# Substitutions in a nanobody designed against a bacterial toxin

The starting design was a 113-residue nanobody modelled on a largely helical face of a bacterial toxin. All structures and changes in binding were computed, not measured.

Target: MSRADFTVVLSELAALDLADILQYTLEQWGERQMNLYAAKLNRGVRQLAANPQLGKPREDWFPGCRCFPVEHHLALYAVVEHEVRIARFFHERVDVPRHLP

Starting design: QVQLQESGGGLVQAGGSLRLSCAASGNTSSINLMGWYRQAPGKEREFVAAITRSGRTIYADSVKGRFTISRDNAKNTVYLQMNSLKPEDTAVYYCASLDNFYWGQGTQVTVSS

Here is the predicted structure of the unmutated complex.
Amino acid sequence: MSRADFTVVLSELAALDLADILQYTLEQWGERQMNLYAAKLNRGVRQLAANPQLGKPREDWFPGCRCFPVEHHLALYAVVEHEVRIARFFHERVDVPRHLP
Amino acid sequence: QVQLQESGGGLVQAGGSLRLSCAASGNTSSINLMGWYRQAPGKEREFVAAITRSGRTIYADSVKGRFTISRDNAKNTVYLQMNSLKPEDTAVYYCASLDNFYWGQGTQVTVSS
């Protein structure tokens, strides 16, 4: 287990966050910039799959929470068994506690 | 543990239509965002379309109005209806689970003039 990449799983909310990010990037900067940004997000997520402890603990946000900056966004996630469960992608300027239940 | 199998590619003349299918199998309960990318010879892979489990869709500008993505959640299958095809649409089309940034093996679409 310790040498195998973790499985990445997005919550429904995280999937919708990602869809919104890609649509916004496409609308503002075009197809090329959207593709480049998606590749950078993918690279960040793969880093987490390889080393889930890279994110900073944020137990104050929710139990088990870690956050990891990727470009202009934060991935909020928890590690459960051999899975990296991404709860949300927030823009880096979002006041995270005000957007959590 | 997720397998993606694309089908429906082929040779079609400009102005024609094709419908691509992508069936997901294995641990599919975690798949919320599926989509299509394409790669033409000598070019970088580029985004085409994506759809969430709830049916929300995103399209690249180059395919808006011509391509339609849809999904059947019960079958874990995503479809790409490609109309008004152009030679510029010639590429290998890859189905993707964007949740895991995982791609299938691809299916060739060739649009002749």

Numbering is sequential along each chain, without an antibody scheme. The binder's CDR1 and CDR2 lay along the target helix that carries A15, L16, L18, A19, D20 and Q23. CDR3 reached target L10, L41, N42 and V45, while the framework met target E31, M34 and N35. Below, substituted residues belong to the binder and the residues they contact belong to the target.

## 1. S54N/R56K/N100R

R56 packed against L16 and formed a salt bridge with D20. S54 grazed E12 and L16, and N100 grazed V8. With these substitutions, predicted affinity decreased, and the starting design remained the running best. No reliable pose emerged. Lysine keeps the charge but may not reproduce arginine's reach and paired hydrogen bonds.

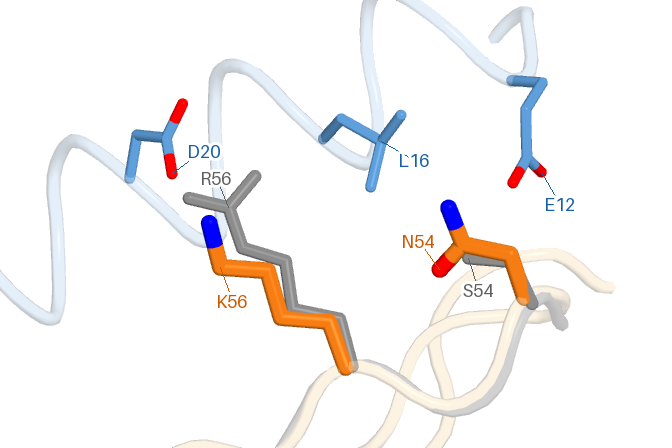
R56K and S54N overlaid on the earlier pose near target E12, L16 and D20, with old side chains gray, new ones orange and target residues blue. Dashes in these pictures mark polar contacts in a single prediction; a bond that most other predictions lack is treated as absent in the text.

## 2. R56V/I58W/N100Y

Alongside R56 and N100, this step changed I58, which rested on A19 and Q23. The variant showed a predicted loss in affinity relative to the running best and could not be placed confidently. Valine cannot pair with D20, and tryptophan may have crowded the helix.

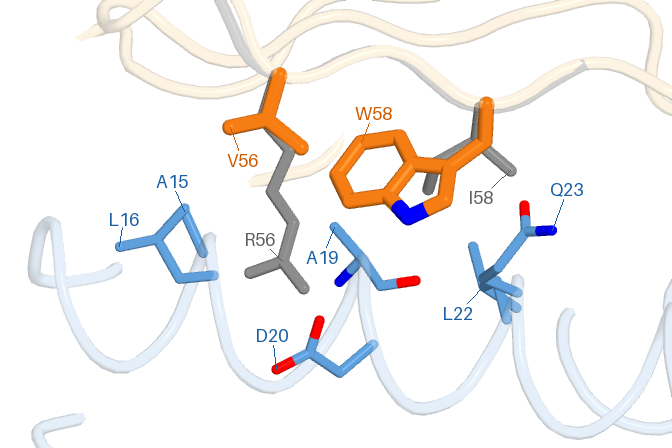
I58W and R56V overlaid on the earlier pose near target A19, D20 and Q23.

## 3. L33E/S54D/F101I

L33 contacted L18, S54 lay at the edge near E12, and F101 covered L41, N42 and V45. The change seemed to hurt predicted binding, and the pose became uncertain. Plausible costs were a charge against nonpolar L18, repulsion from E12 and a smaller side chain at 101.

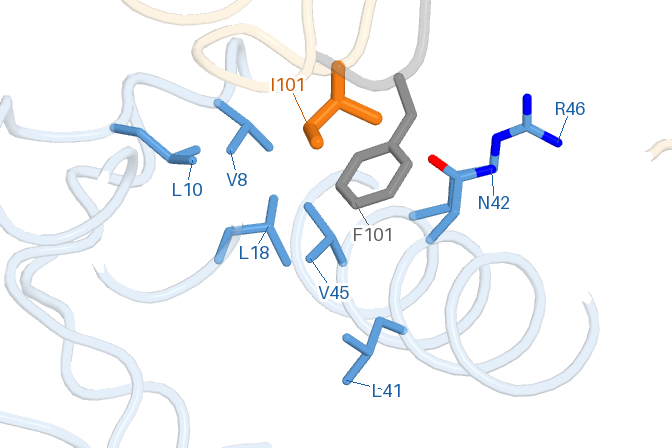
F101I near target L41, N42 and V45.

## 4. L33A/R56G/N100D

The original residues touched L18, the L16/D20 pair and, faintly, V8, respectively. Affinity was predicted to decrease, with no dependable pose. Shortening two contacting side chains probably sacrificed both nonpolar packing and the salt bridge.

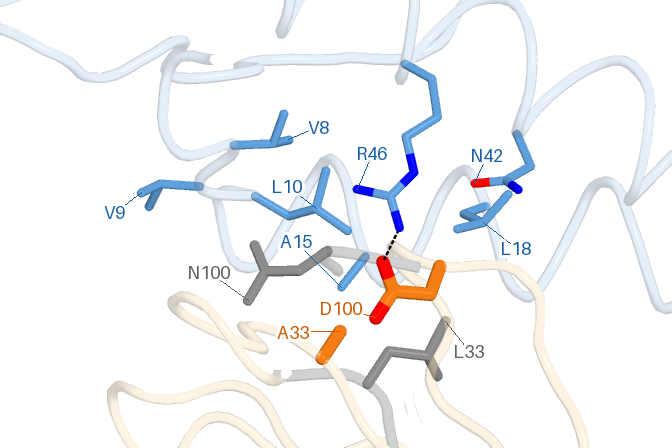
L33A and N100D near target V8, A15 and L18.

## 5. S30V/N32Y/L33W

In CDR1, S30 touched V9, N32 contacted A15 and hydrogen-bonded to the L10 backbone, and L33 met L18. After these substitutions, modelled affinity fell below the running best and the placement was unresolved. Two adjacent large rings may have exceeded the available space.

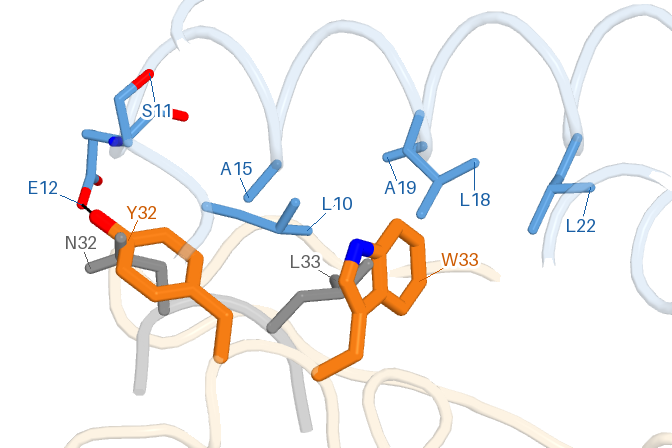
N32Y and L33W near target L10, A15 and L18.

## 6. L33F/R53S/F101W

L33 lay on L18, R53 only brushed E12, and F101 sat over L41, N42 and V45. The change seemed to help predicted binding greatly, and this variant became the running best.

F33 spanned A15, L18, A19 and L22, W101 packed against A38 and N42, and S53 remained marginal. Binder N32 also gained contact with E12. The larger rings may have filled the nonpolar surface between the helices better, although no substitution was tested alone.

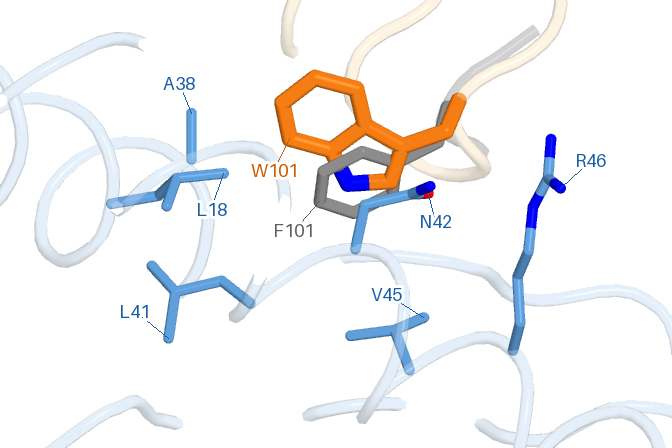
F101W near target A38, L41, N42 and V45.

## 7. N32I/S53R/W101N

N32 touched E12 and bonded to the L10 backbone, S53 skimmed E12, and W101 lay on A38 and N42. Predicted affinity decreased.

The pose shifted, bringing I32 onto L18, N42 and V45, while R53 and N101 had no consistent partner. Binder S30 and T52 lost their packing, and new contacts, including binder Y37 with N35, apparently did not compensate. Removing the indole may have released an anchor.

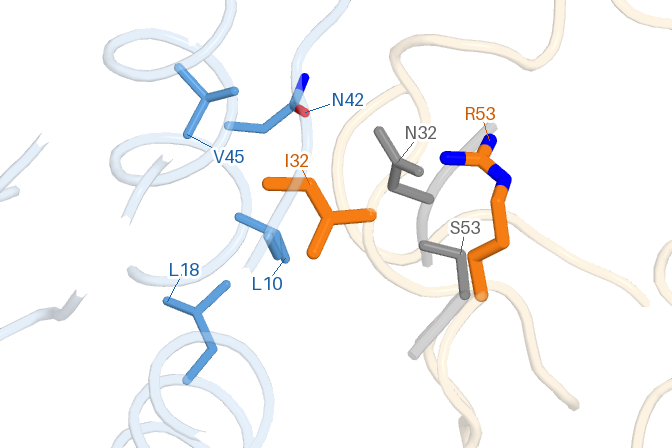
N32I and S53R near target L10, L18, N42 and V45, with the old binder overlaid on the new pose.

## 8. N32P/F33I/N100F

N32 held the L10 backbone, F33 covered the helix from A15 to L22, and N100 was peripheral. The variant showed a large predicted loss in affinity and lacked a credible pose. Proline cannot donate a hydrogen bond, and β-branched isoleucine may have fitted the helix poorly.

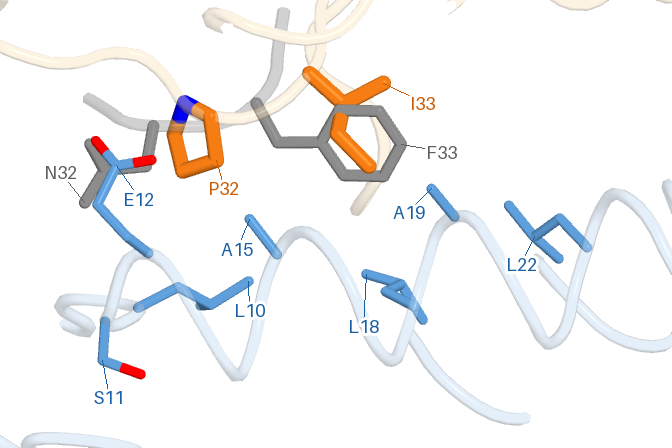
F33I and N32P near target L10, A15, L18 and L22.

## 9. T52I/L98F/D99N

T52 contacted L16, L98 grazed L10 and L18, and D99 packed against L10. The change seemed to hurt modelled binding.

I52 reached both A15 and L16, F98 only brushed N42, and N99 stayed on L10. Elsewhere in the binder, S53 gained a hydrogen bond to E12, N32 traded packing on E12 for L10, and R56 left L16. These mixed changes did not clearly explain the loss.

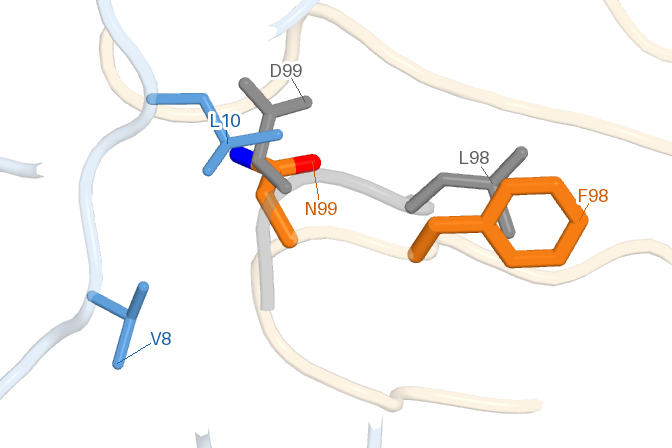
L98F and D99N near target V8 and L10.

## 10. S53Y/S54Y/I58T

Both serines lay near E12 with little contact, while I58 rested on A19. Affinity was predicted to drop sharply, and no pose was well supported. Two tyrosines may have crowded the CDR2 turn, while threonine offered A19 less nonpolar surface.

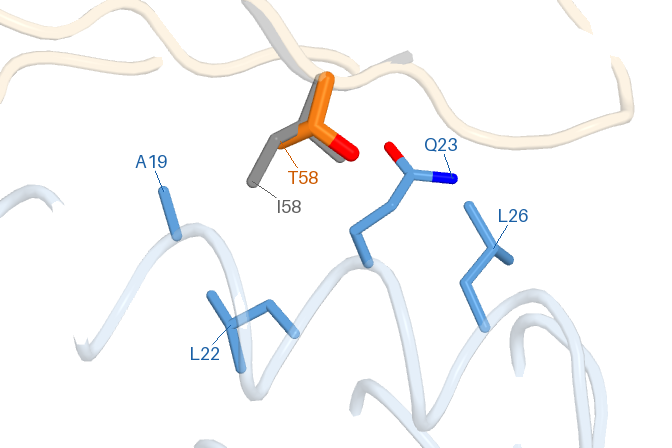
I58T overlaid on the earlier pose near target A19, L22, Q23 and L26.

## 11. Y59F/N100G/W101P

Y59 and N100 made only glancing contact with L26 and V8, respectively, whereas W101 packed against A38 and N42. Predicted affinity ended far below the running best.

F59 stayed marginal, the G100 backbone hydrogen-bonded to N42, and P101 met R46. Binder N32 and T52 lost their packing on E12 and L16. The new bond probably could not offset losing the large ring.

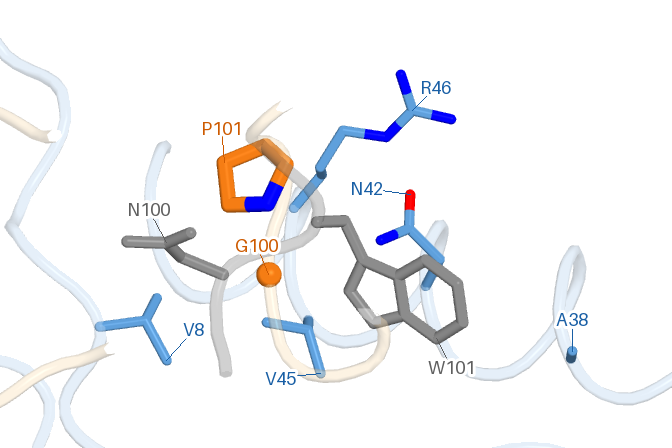
W101P and N100G near target A38, N42 and R46.

## 12. S53P/L98F/N100Q

All three original residues touched the target lightly: S53 at E12, L98 at L10 and L18, and N100 at V8. The change seemed to hurt predicted binding severely, leaving the pose undetermined. Such sparse contacts did not explain the result, though altered loop shape might.

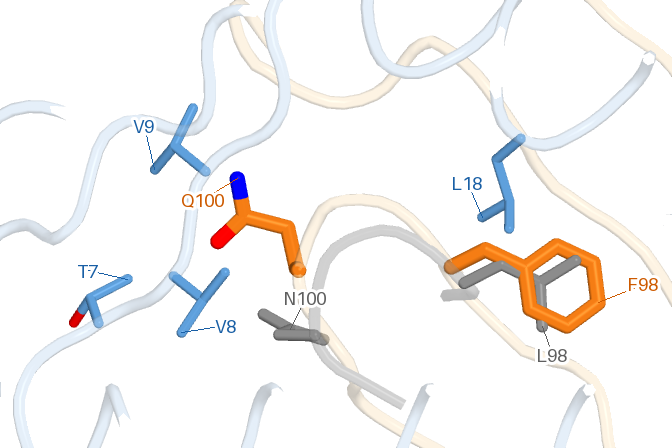
L98F and N100Q near target V8 and L18.

## 13. N27Y/F33L/Y59D

N27 grazed E83, F33 covered A15, L18, A19 and L22, and Y59 grazed L26. Predicted affinity increased, and this variant became the running best.

The restored L33 kept A15, L18 and A19, Y27 had no stable contact, and D59 remained marginal. Binder L98 now packed against L18, and the backbones of D99 and D61 hydrogen-bonded to L10 and E31, respectively. Binder S30 left V9, N32 lost its L10 bond, and R56 left L16. The gain may have reflected a resettling of the interface, and it showed that position 33 did not require a ring.

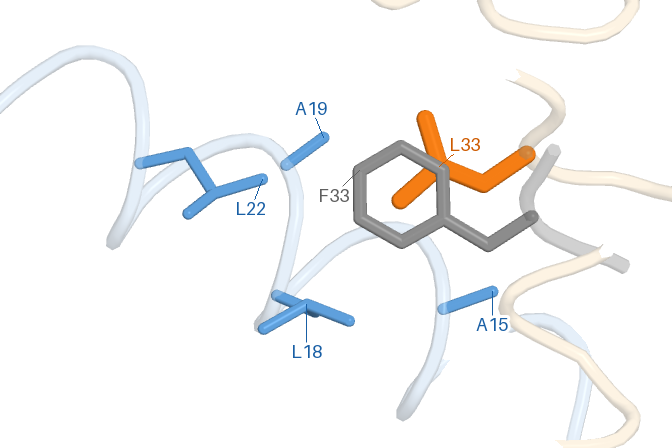
F33L near target A15, L18, A19 and L22.

## 14. I58L/L98V/N100Y

I58 lay on A19 and Q23, L98 on L18, and N100 close to V8. The variant showed a large predicted loss in affinity and no trustworthy pose. The first two substitutions preserved nonpolar character, so shape may have mattered, though N100Y could equally have been responsible.

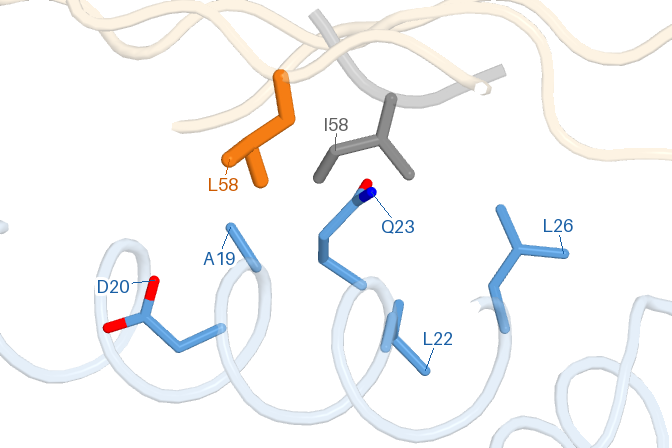
I58L near target A19, L22 and Q23.

## 15. L33M/R56M/I58S

These positions lined one target helix, with L33 on A15, L18 and A19, R56 paired with D20, and I58 on A19 and Q23. The change seemed to hurt modelled binding badly, and the binder could not be positioned reliably. Losing both the charge and the isoleucine's packing was a likely cause.

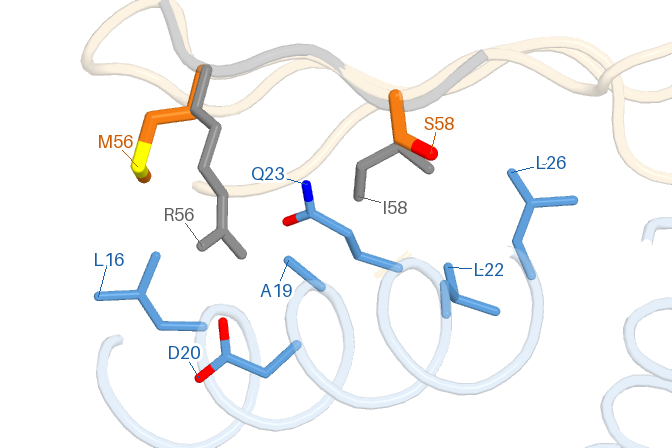
I58S and R56M overlaid on the earlier pose near target A19, D20 and Q23.

## 16. R56S/N100V/W101M

R56 paired with D20 and N100 skirted V8. In the running best, W101 contacted V8, L10, L18, L41, N42 and V45 and hydrogen-bonded to N42. Predicted affinity decreased steeply, with no convincing pose. Serine cannot form the salt bridge, and methionine lacks the indole's breadth and hydrogen-bond donor, so two anchors were probably weakened together.

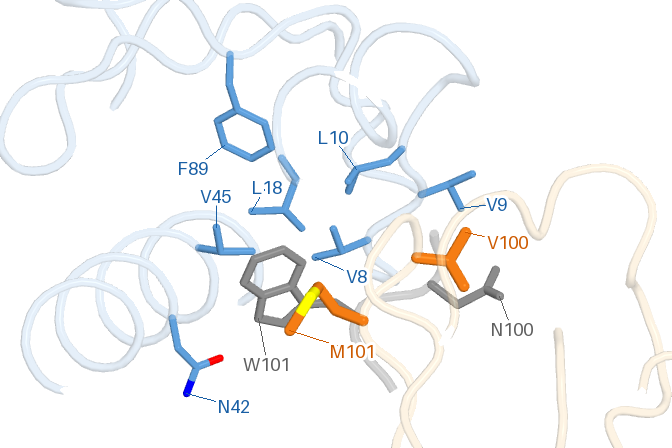
W101M and N100V overlaid on the earlier pose near target V8, L10, L18, N42 and V45.

## 17. N32S/L33I/R56F

N32 touched E12, L33 covered A15, L18 and A19, and R56 bridged to D20. Afterwards, computed affinity lay far below the running best and the pose was uncertain. Loss of the salt bridge and β-branching at 33 may both have contributed.

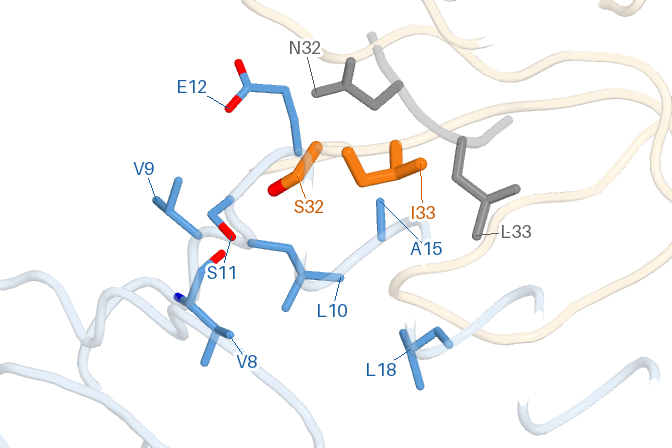
L33I and N32S near target E12, A15 and L18.

## Final design and target preferences

The best design overall came from step 13 and differed from the start by N27Y/R53S/Y59D/F101W. Its interface was modelled with confidence, and its predicted binding was far better than that of the start.

Final design: QVQLQESGGGLVQAGGSLRLSCAASGYTSSINLMGWYRQAPGKEREFVAAITSSGRTIDADSVKGRFTISRDNAKNTVYLQMNSLKPEDTAVYYCASLDNWYWGQGTQVTVSS

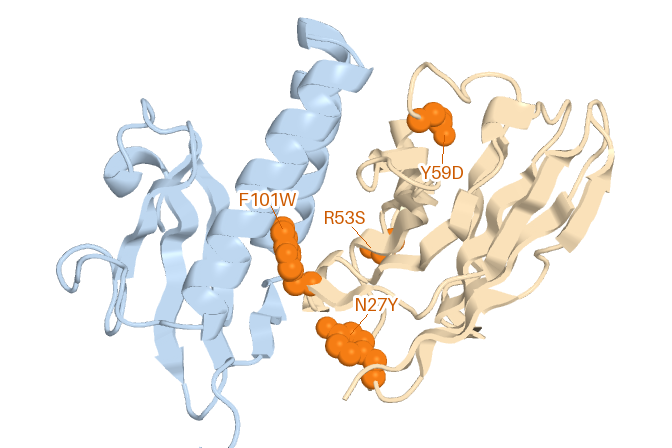
The whole final complex, with the target pale blue, the binder pale orange and side chains that differ from the start as orange spheres.

Because substitutions always came in threes, preferences at single positions remained inferences. The predictions favored tryptophan at binder 101, bridging the nonpolar patch of target V8, L10, L18, L41 and V45 and bonding to N42. Along the first target helix, they favored leucine or phenylalanine at 33 over A15, L18 and A19, arginine at 56 opposite D20, and isoleucine at 58 on A19 and Q23. Support came from binder N32 on E12, T52 on L16, L98 on L18, the D99 backbone on L10, and framework F47 and residues 60–62 against M34, N35 and E31.

The predictions disfavored smaller side chains at 101, any replacement tried at 56 or 58, and charged, very small, β-branched or oversized residues at 33, as well as methionine there. Every variant altering binder N32, S54, L98 or N100 also fared worse, so even lightly contacting loop positions could not be assumed free to change.